Q: What surface does this minibinder cover on its target, the FBP C-terminal treble-clef zinc-finger from Actinomycetes?

Target: MEPLTERQVRRSFINCSQGEARALTLPKDFDALDRAELELLGWRDPKAPLRGYLVVEGDGGALGIAVRAADTRMSGRITAMCLLCQTSQSGDAVSLFTARRTGAAGRNGNTVGTYICADLRCAQRVRTEIPPWLQDRDPAEVVAERVAELRERVRGFVDAVRG

Starting binder: MEKEKTFKAKFPKKDIDKAAEELVKEVKKNGFGPLIEEVKEEMEHIKFINFGGKQVFKYPDEKYSEVQTATFDEKKDTIDLTVTFTEKN

A: It covers several strands, nearby loops and part of a helix, using its own second helix, second strand and the loop between them. All structures and binding outcomes here are computed, and none has been measured.

Q: If I introduce H45->S, does predicted binding go down?

A: Yes, it drops sharply. In the binder's helix, H45 rests against target M74 and Y115, and its backbone hydrogen-bonds to Y115. Serine is probably too small to fill that space, and no reliable pose emerges.

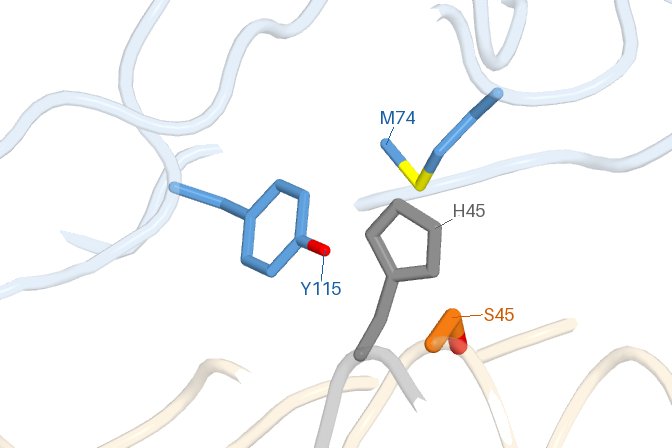
H45->S beside target M74 and Y115, with the old side chain gray, the new one orange and target residues blue. Only one of the repeated predictions is pictured each time, with dashes for its possible hydrogen bonds; the discussion ignores those that don't recur across predictions.

Q: Suppose someone swaps in E41->R + F57->P. Is that an upgrade?

A: No, a large predicted downgrade, with no dependable pose. The binder's helical E41 touches target M74 and hydrogen-bonds to the S75 backbone, while strand residue F57 lies against target M74, I78 and A80. Charge reversal could hurt, as could a strand-disrupting proline.

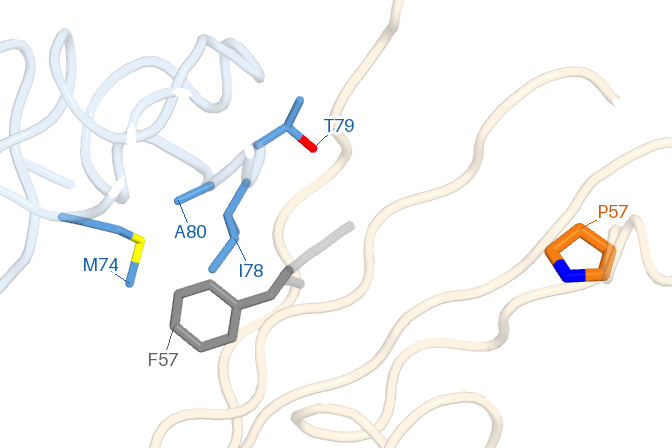
F57->P overlaid on the parent's pose, near target M74, I78 and A80.

Q: Would E38->S + F48->E + Y59->H leave the binder binding any differently from the parent?

A: Yes, more weakly, the prediction says. In the parent, helix residues E38 and F48 contact target I78 and L96 respectively, and strand residue Y59 leans on and hydrogen-bonds to target R77. The candidate's placement is uncertain, and no single mutation can be blamed.

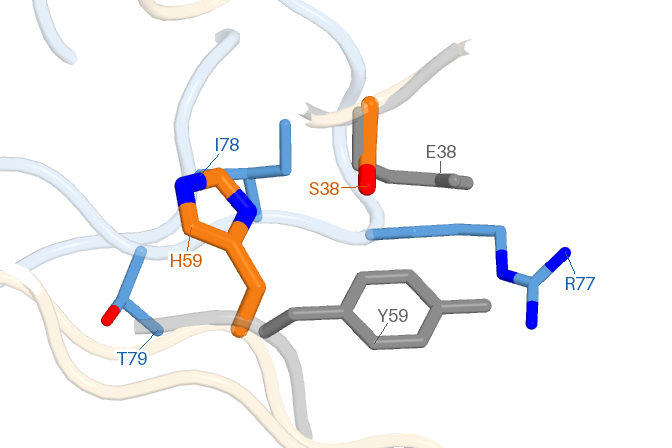
Y59->H + E38->S overlaid on the parent's pose, near target R77 and I78.

Q: Is E41->D + E42->K + F57->L deleterious to binding?

A: Yes, it is predicted to be highly deleterious. It shortens binder E41, reverses the charge of E42 where the helix meets target I78, and removes the F57 ring. Without a trustworthy pose, the cause stays open.

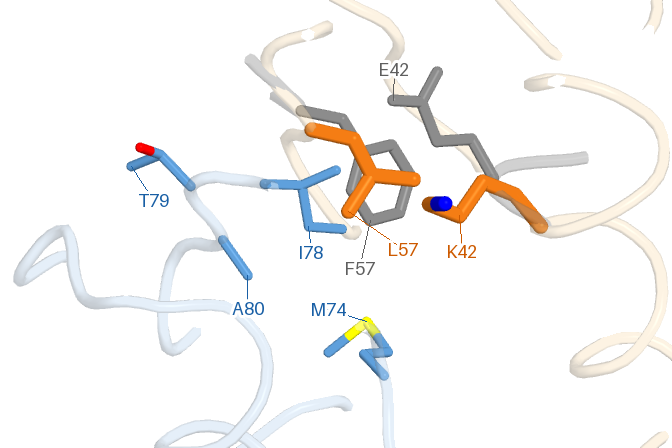
F57->L + E42->K with target M74, I78 and A80.

Q: Does binding get worse or better with F48->L + F51->N?

A: Much worse, by the prediction, and the pose is unresolved. The binder's loop residue F51 nestles among target V112, T114, G156, F157 and A160. Small, polar asparagine plausibly suits that largely nonpolar pocket poorly, though the change beside target L96 may also count.

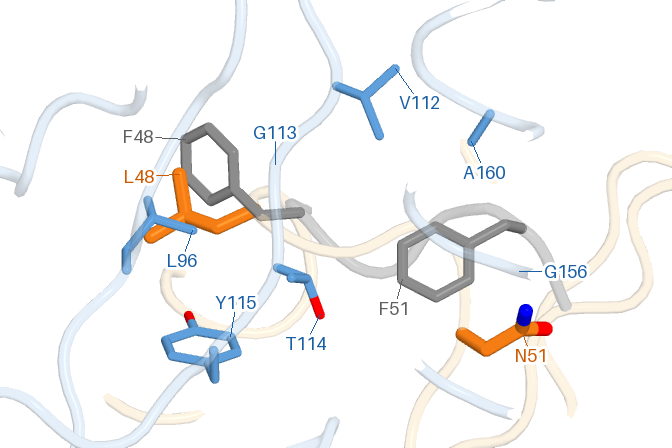
F51->N + F48->L overlaid on the parent's pose, near target L96, V112 and A160.

Q: With E42->I + H45->Y, would the binder hold on more firmly?

A: Yes, more firmly in the model, so this becomes the parent. Binder I42 keeps the contact with target I78, now with a matching nonpolar side chain. Y45 retains histidine's contacts, reaches target I78 and hydrogen-bonds to the S75 backbone. Binder E41 gives up its bond there, and E38 leaves target I78. Either mutation could supply the gain.

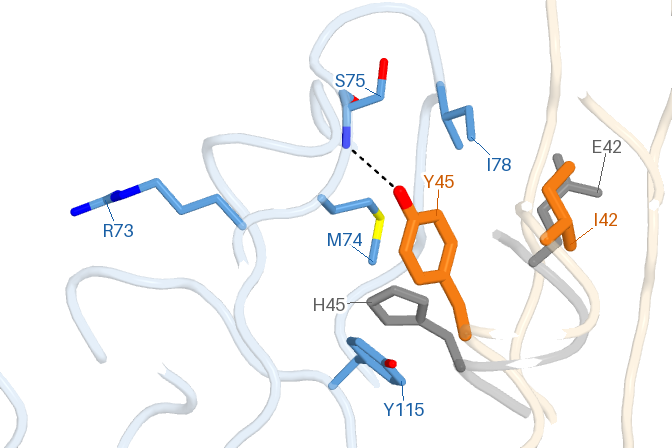
H45->Y + E42->I with target M74, S75, I78 and Y115.

Q: If I introduce F57->L + P60->E, does binding go down?

A: Yes, it is expected to drop. In this parent, F57 spans target M74, A80 and Y115, whereas leucine reaches M74 and I78. Binder position 60, on the strand, only grazes the target either way, so the missing ring is the likelier cause.

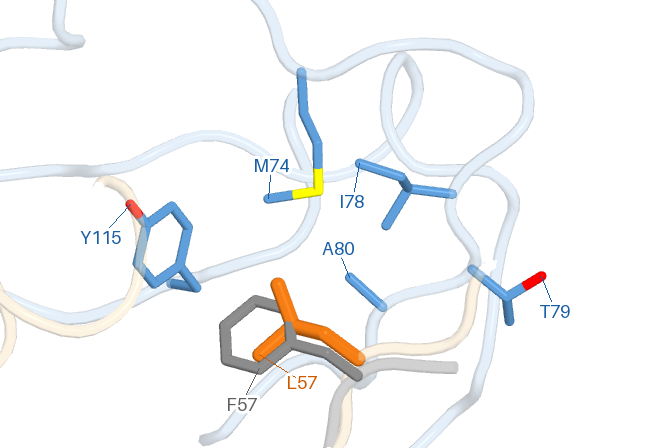
F57->L with target M74, I78, A80 and Y115.

Q: Suppose someone swaps in E41->M + I49->L + K58->M. Is that an upgrade?

A: No, a steep computed downgrade. The parent's E41 now touches target I78, its loop residue I49 sits against target Y115, and its strand residue K58 pairs backbones with target T79. No convincing pose remains to show what goes amiss.

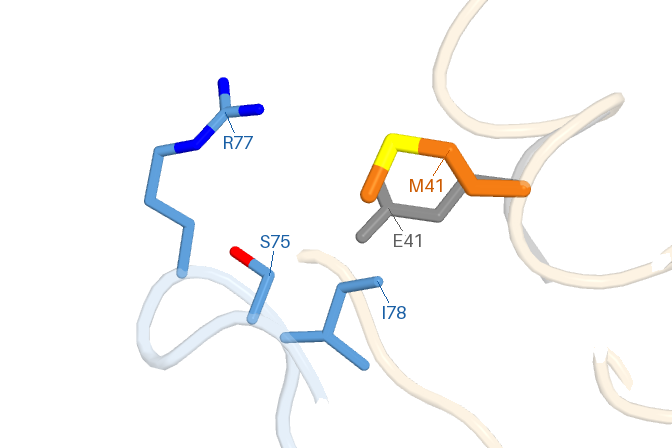
E41->M overlaid on the parent's pose, near target S75, R77 and I78.

Q: Would E41->D + N50->D change how it binds?

A: Yes, it is predicted to bind far more weakly, with no settled pose. The binder's loop residue N50 touches target V112 and hydrogen-bonds to the T111 and G113 backbone. Aspartate lacks the amide that can donate such bonds, although shortening E41 may also matter.

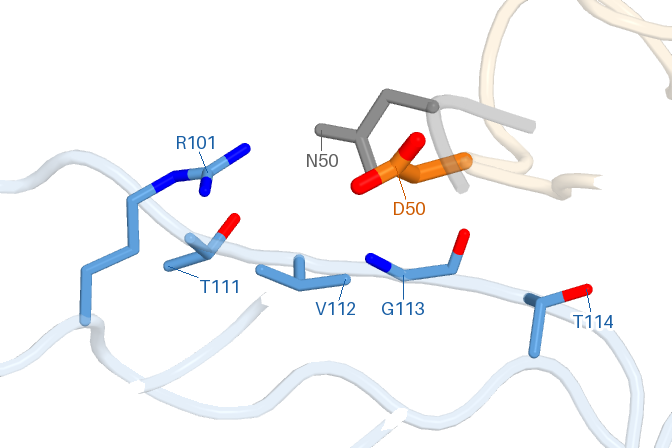
N50->D overlaid on the parent's pose, near target T111, V112 and G113.

Q: Is F48->D + F51->Y deleterious?

A: Yes, severely so in the prediction, which finds no credible pose. The pair puts a charge beside nonpolar target L96 and adds a hydroxyl to the binder's pocket-filling ring. Their effects cannot be separated here.

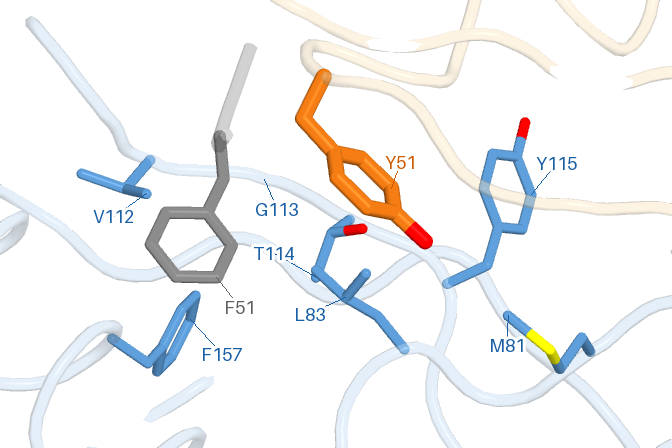
F51->Y overlaid on the parent's pose, near target L83, V112, T114 and F157.

Q: Does binding get worse or better with F48->N?

A: Better, most likely, and this becomes the parent. Binder N48 still touches target L96 and adds a hydrogen bond to Y115, suggesting that a neutral amide suits this spot. Elsewhere, binder Q55 gains contact with target Y115 and binder Y59 with I78, while E41 leaves I78.

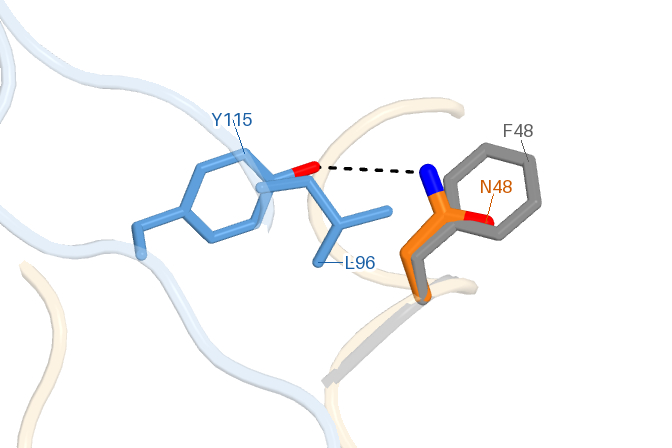
F48->N with target L96 and Y115.

Q: With F51->Y alone, would the binder hold on more firmly?

A: No, far less firmly in the model. Tyrosine stays in the pocket and hydrogen-bonds to the target's G156 backbone, but binder Q55 loses touch with target L83. These small shifts do not readily explain so large a fall.

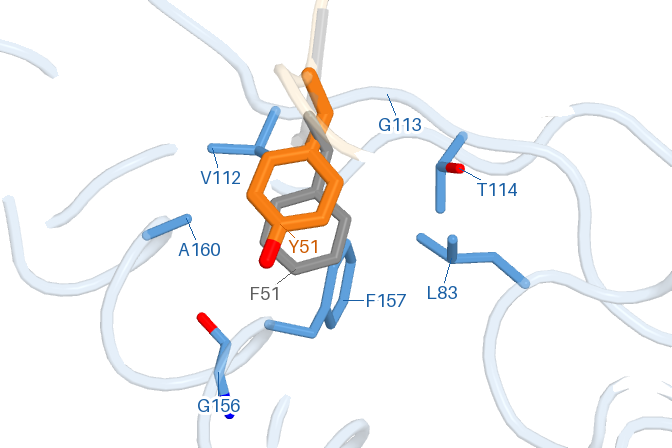
F51->Y with target L83, V112, G156 and F157.

Q: If I introduce I49->P + K54->E, does binding go down?

A: Yes, predicted binding plunges and the pose becomes uncertain. Proline may distort the binder's loop where I49 meets target Y115. Strand residue K54 only brushes target M81 and L83, but its charge reversal could contribute.

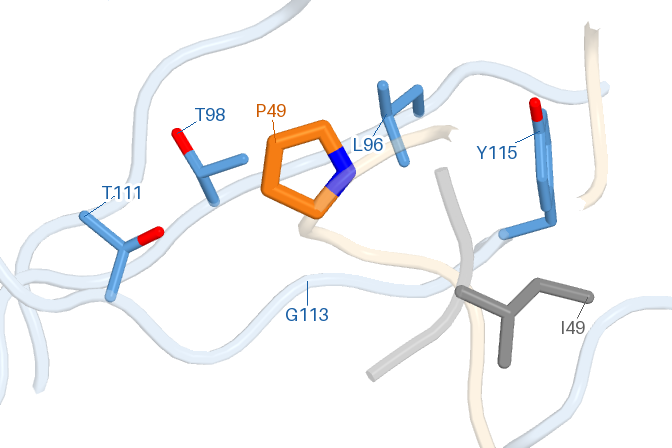
I49->P overlaid on the parent's pose, near target G113 and Y115.

Q: Suppose someone swaps in F51->Y + Q55->H. Is that an upgrade?

A: Yes, a predicted upgrade, and the new parent. Binder Y51 keeps phenylalanine's pocket contacts and hydrogen-bonds to the backbone of target G156 and F157. On the binder's strand, H55 preserves glutamine's contact with target L83 and bond to T114, though it loses Y115. Since F51->Y alone fares badly, tyrosine seems to depend on its neighbor, perhaps because histidine helps seat it. Histidine's effect by itself is unknown.

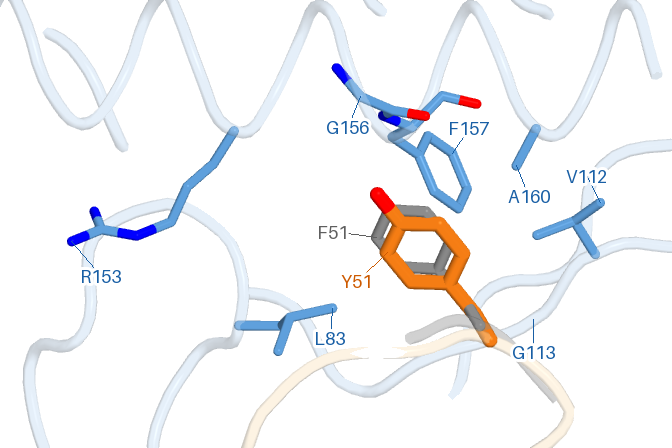
F51->Y with target L83, V112, G156 and F157.

Q: Would H55->Y + K58->M + P60->K change how it binds?

A: Yes, it is expected to bind more strongly, and the mutations are kept. Binder Y55 maintains histidine's interactions while its larger ring also rests on target T114 and Y115. M58 keeps the backbone pairing with target T79 and now packs against it too. K60 makes no lasting contact, and binder F57 gains target I78. Broader packing plausibly helps, but no mutation is isolated.

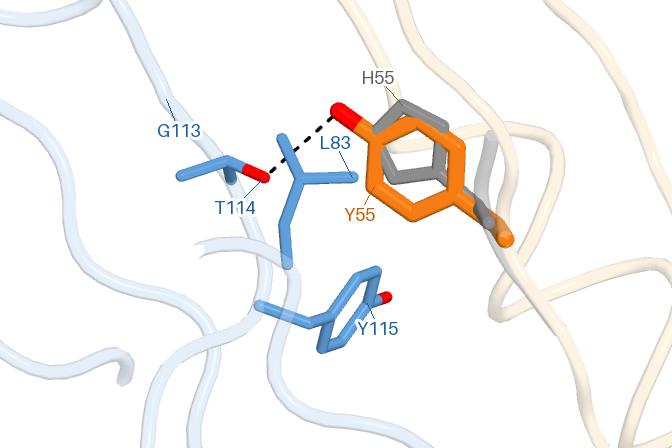
H55->Y with target L83, T114 and Y115.

Q: Which design comes out best overall?

A: That last candidate, predicted to bind far better than the start, with a confidently modelled interface. It carries E42->I + H45->Y + F48->N + F51->Y + Q55->Y + K58->M + P60->K.

Final binder: MEKEKTFKAKFPKKDIDKAAEELVKEVKKNGFGPLIEEVKEIMEYIKNINYGGKYVFMYKDEKYSEVQTATFDEKKDTIDLTVTFTEKN

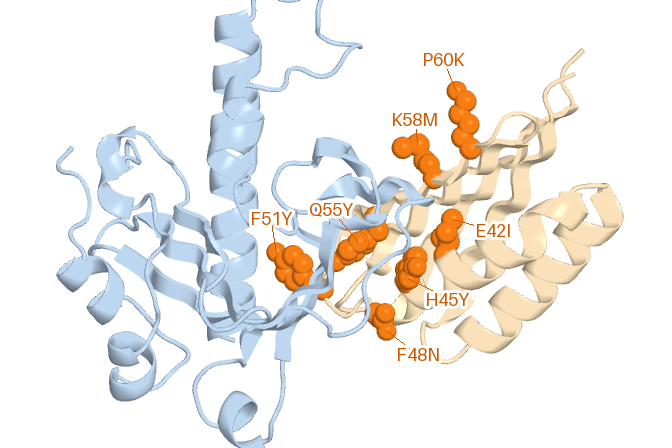
The final complex, with the target pale blue, the binder pale orange and side chains that differ from the start as orange spheres.

Q: What does this target want from a binder?

A: The predictions favor nonpolar and aromatic cover over the target's M74, I78 and A80 patch, supplied by binder I42, Y45 and F57. They favor neutral amides at binder 48 and 50, bonding to target Y115 and the T111 and G113 backbone. The pocket by target F157 takes an aromatic at binder 51, with tyrosine favored only alongside histidine or tyrosine at 55. In the final model, binder V56 and M58 pair backbones with target M81 and T79, while binder E38 and E41 form salt bridges with target R77 and binder Y59 rests against it.

The predictions disfavor serine at binder 45, and tyrosine at 51 with glutamine at 55. Less certainly, because these mutations come in groups, they argue against losing the ring at 51 or 57, replacing E41, and placing acids at 48 or 50 or proline at 49.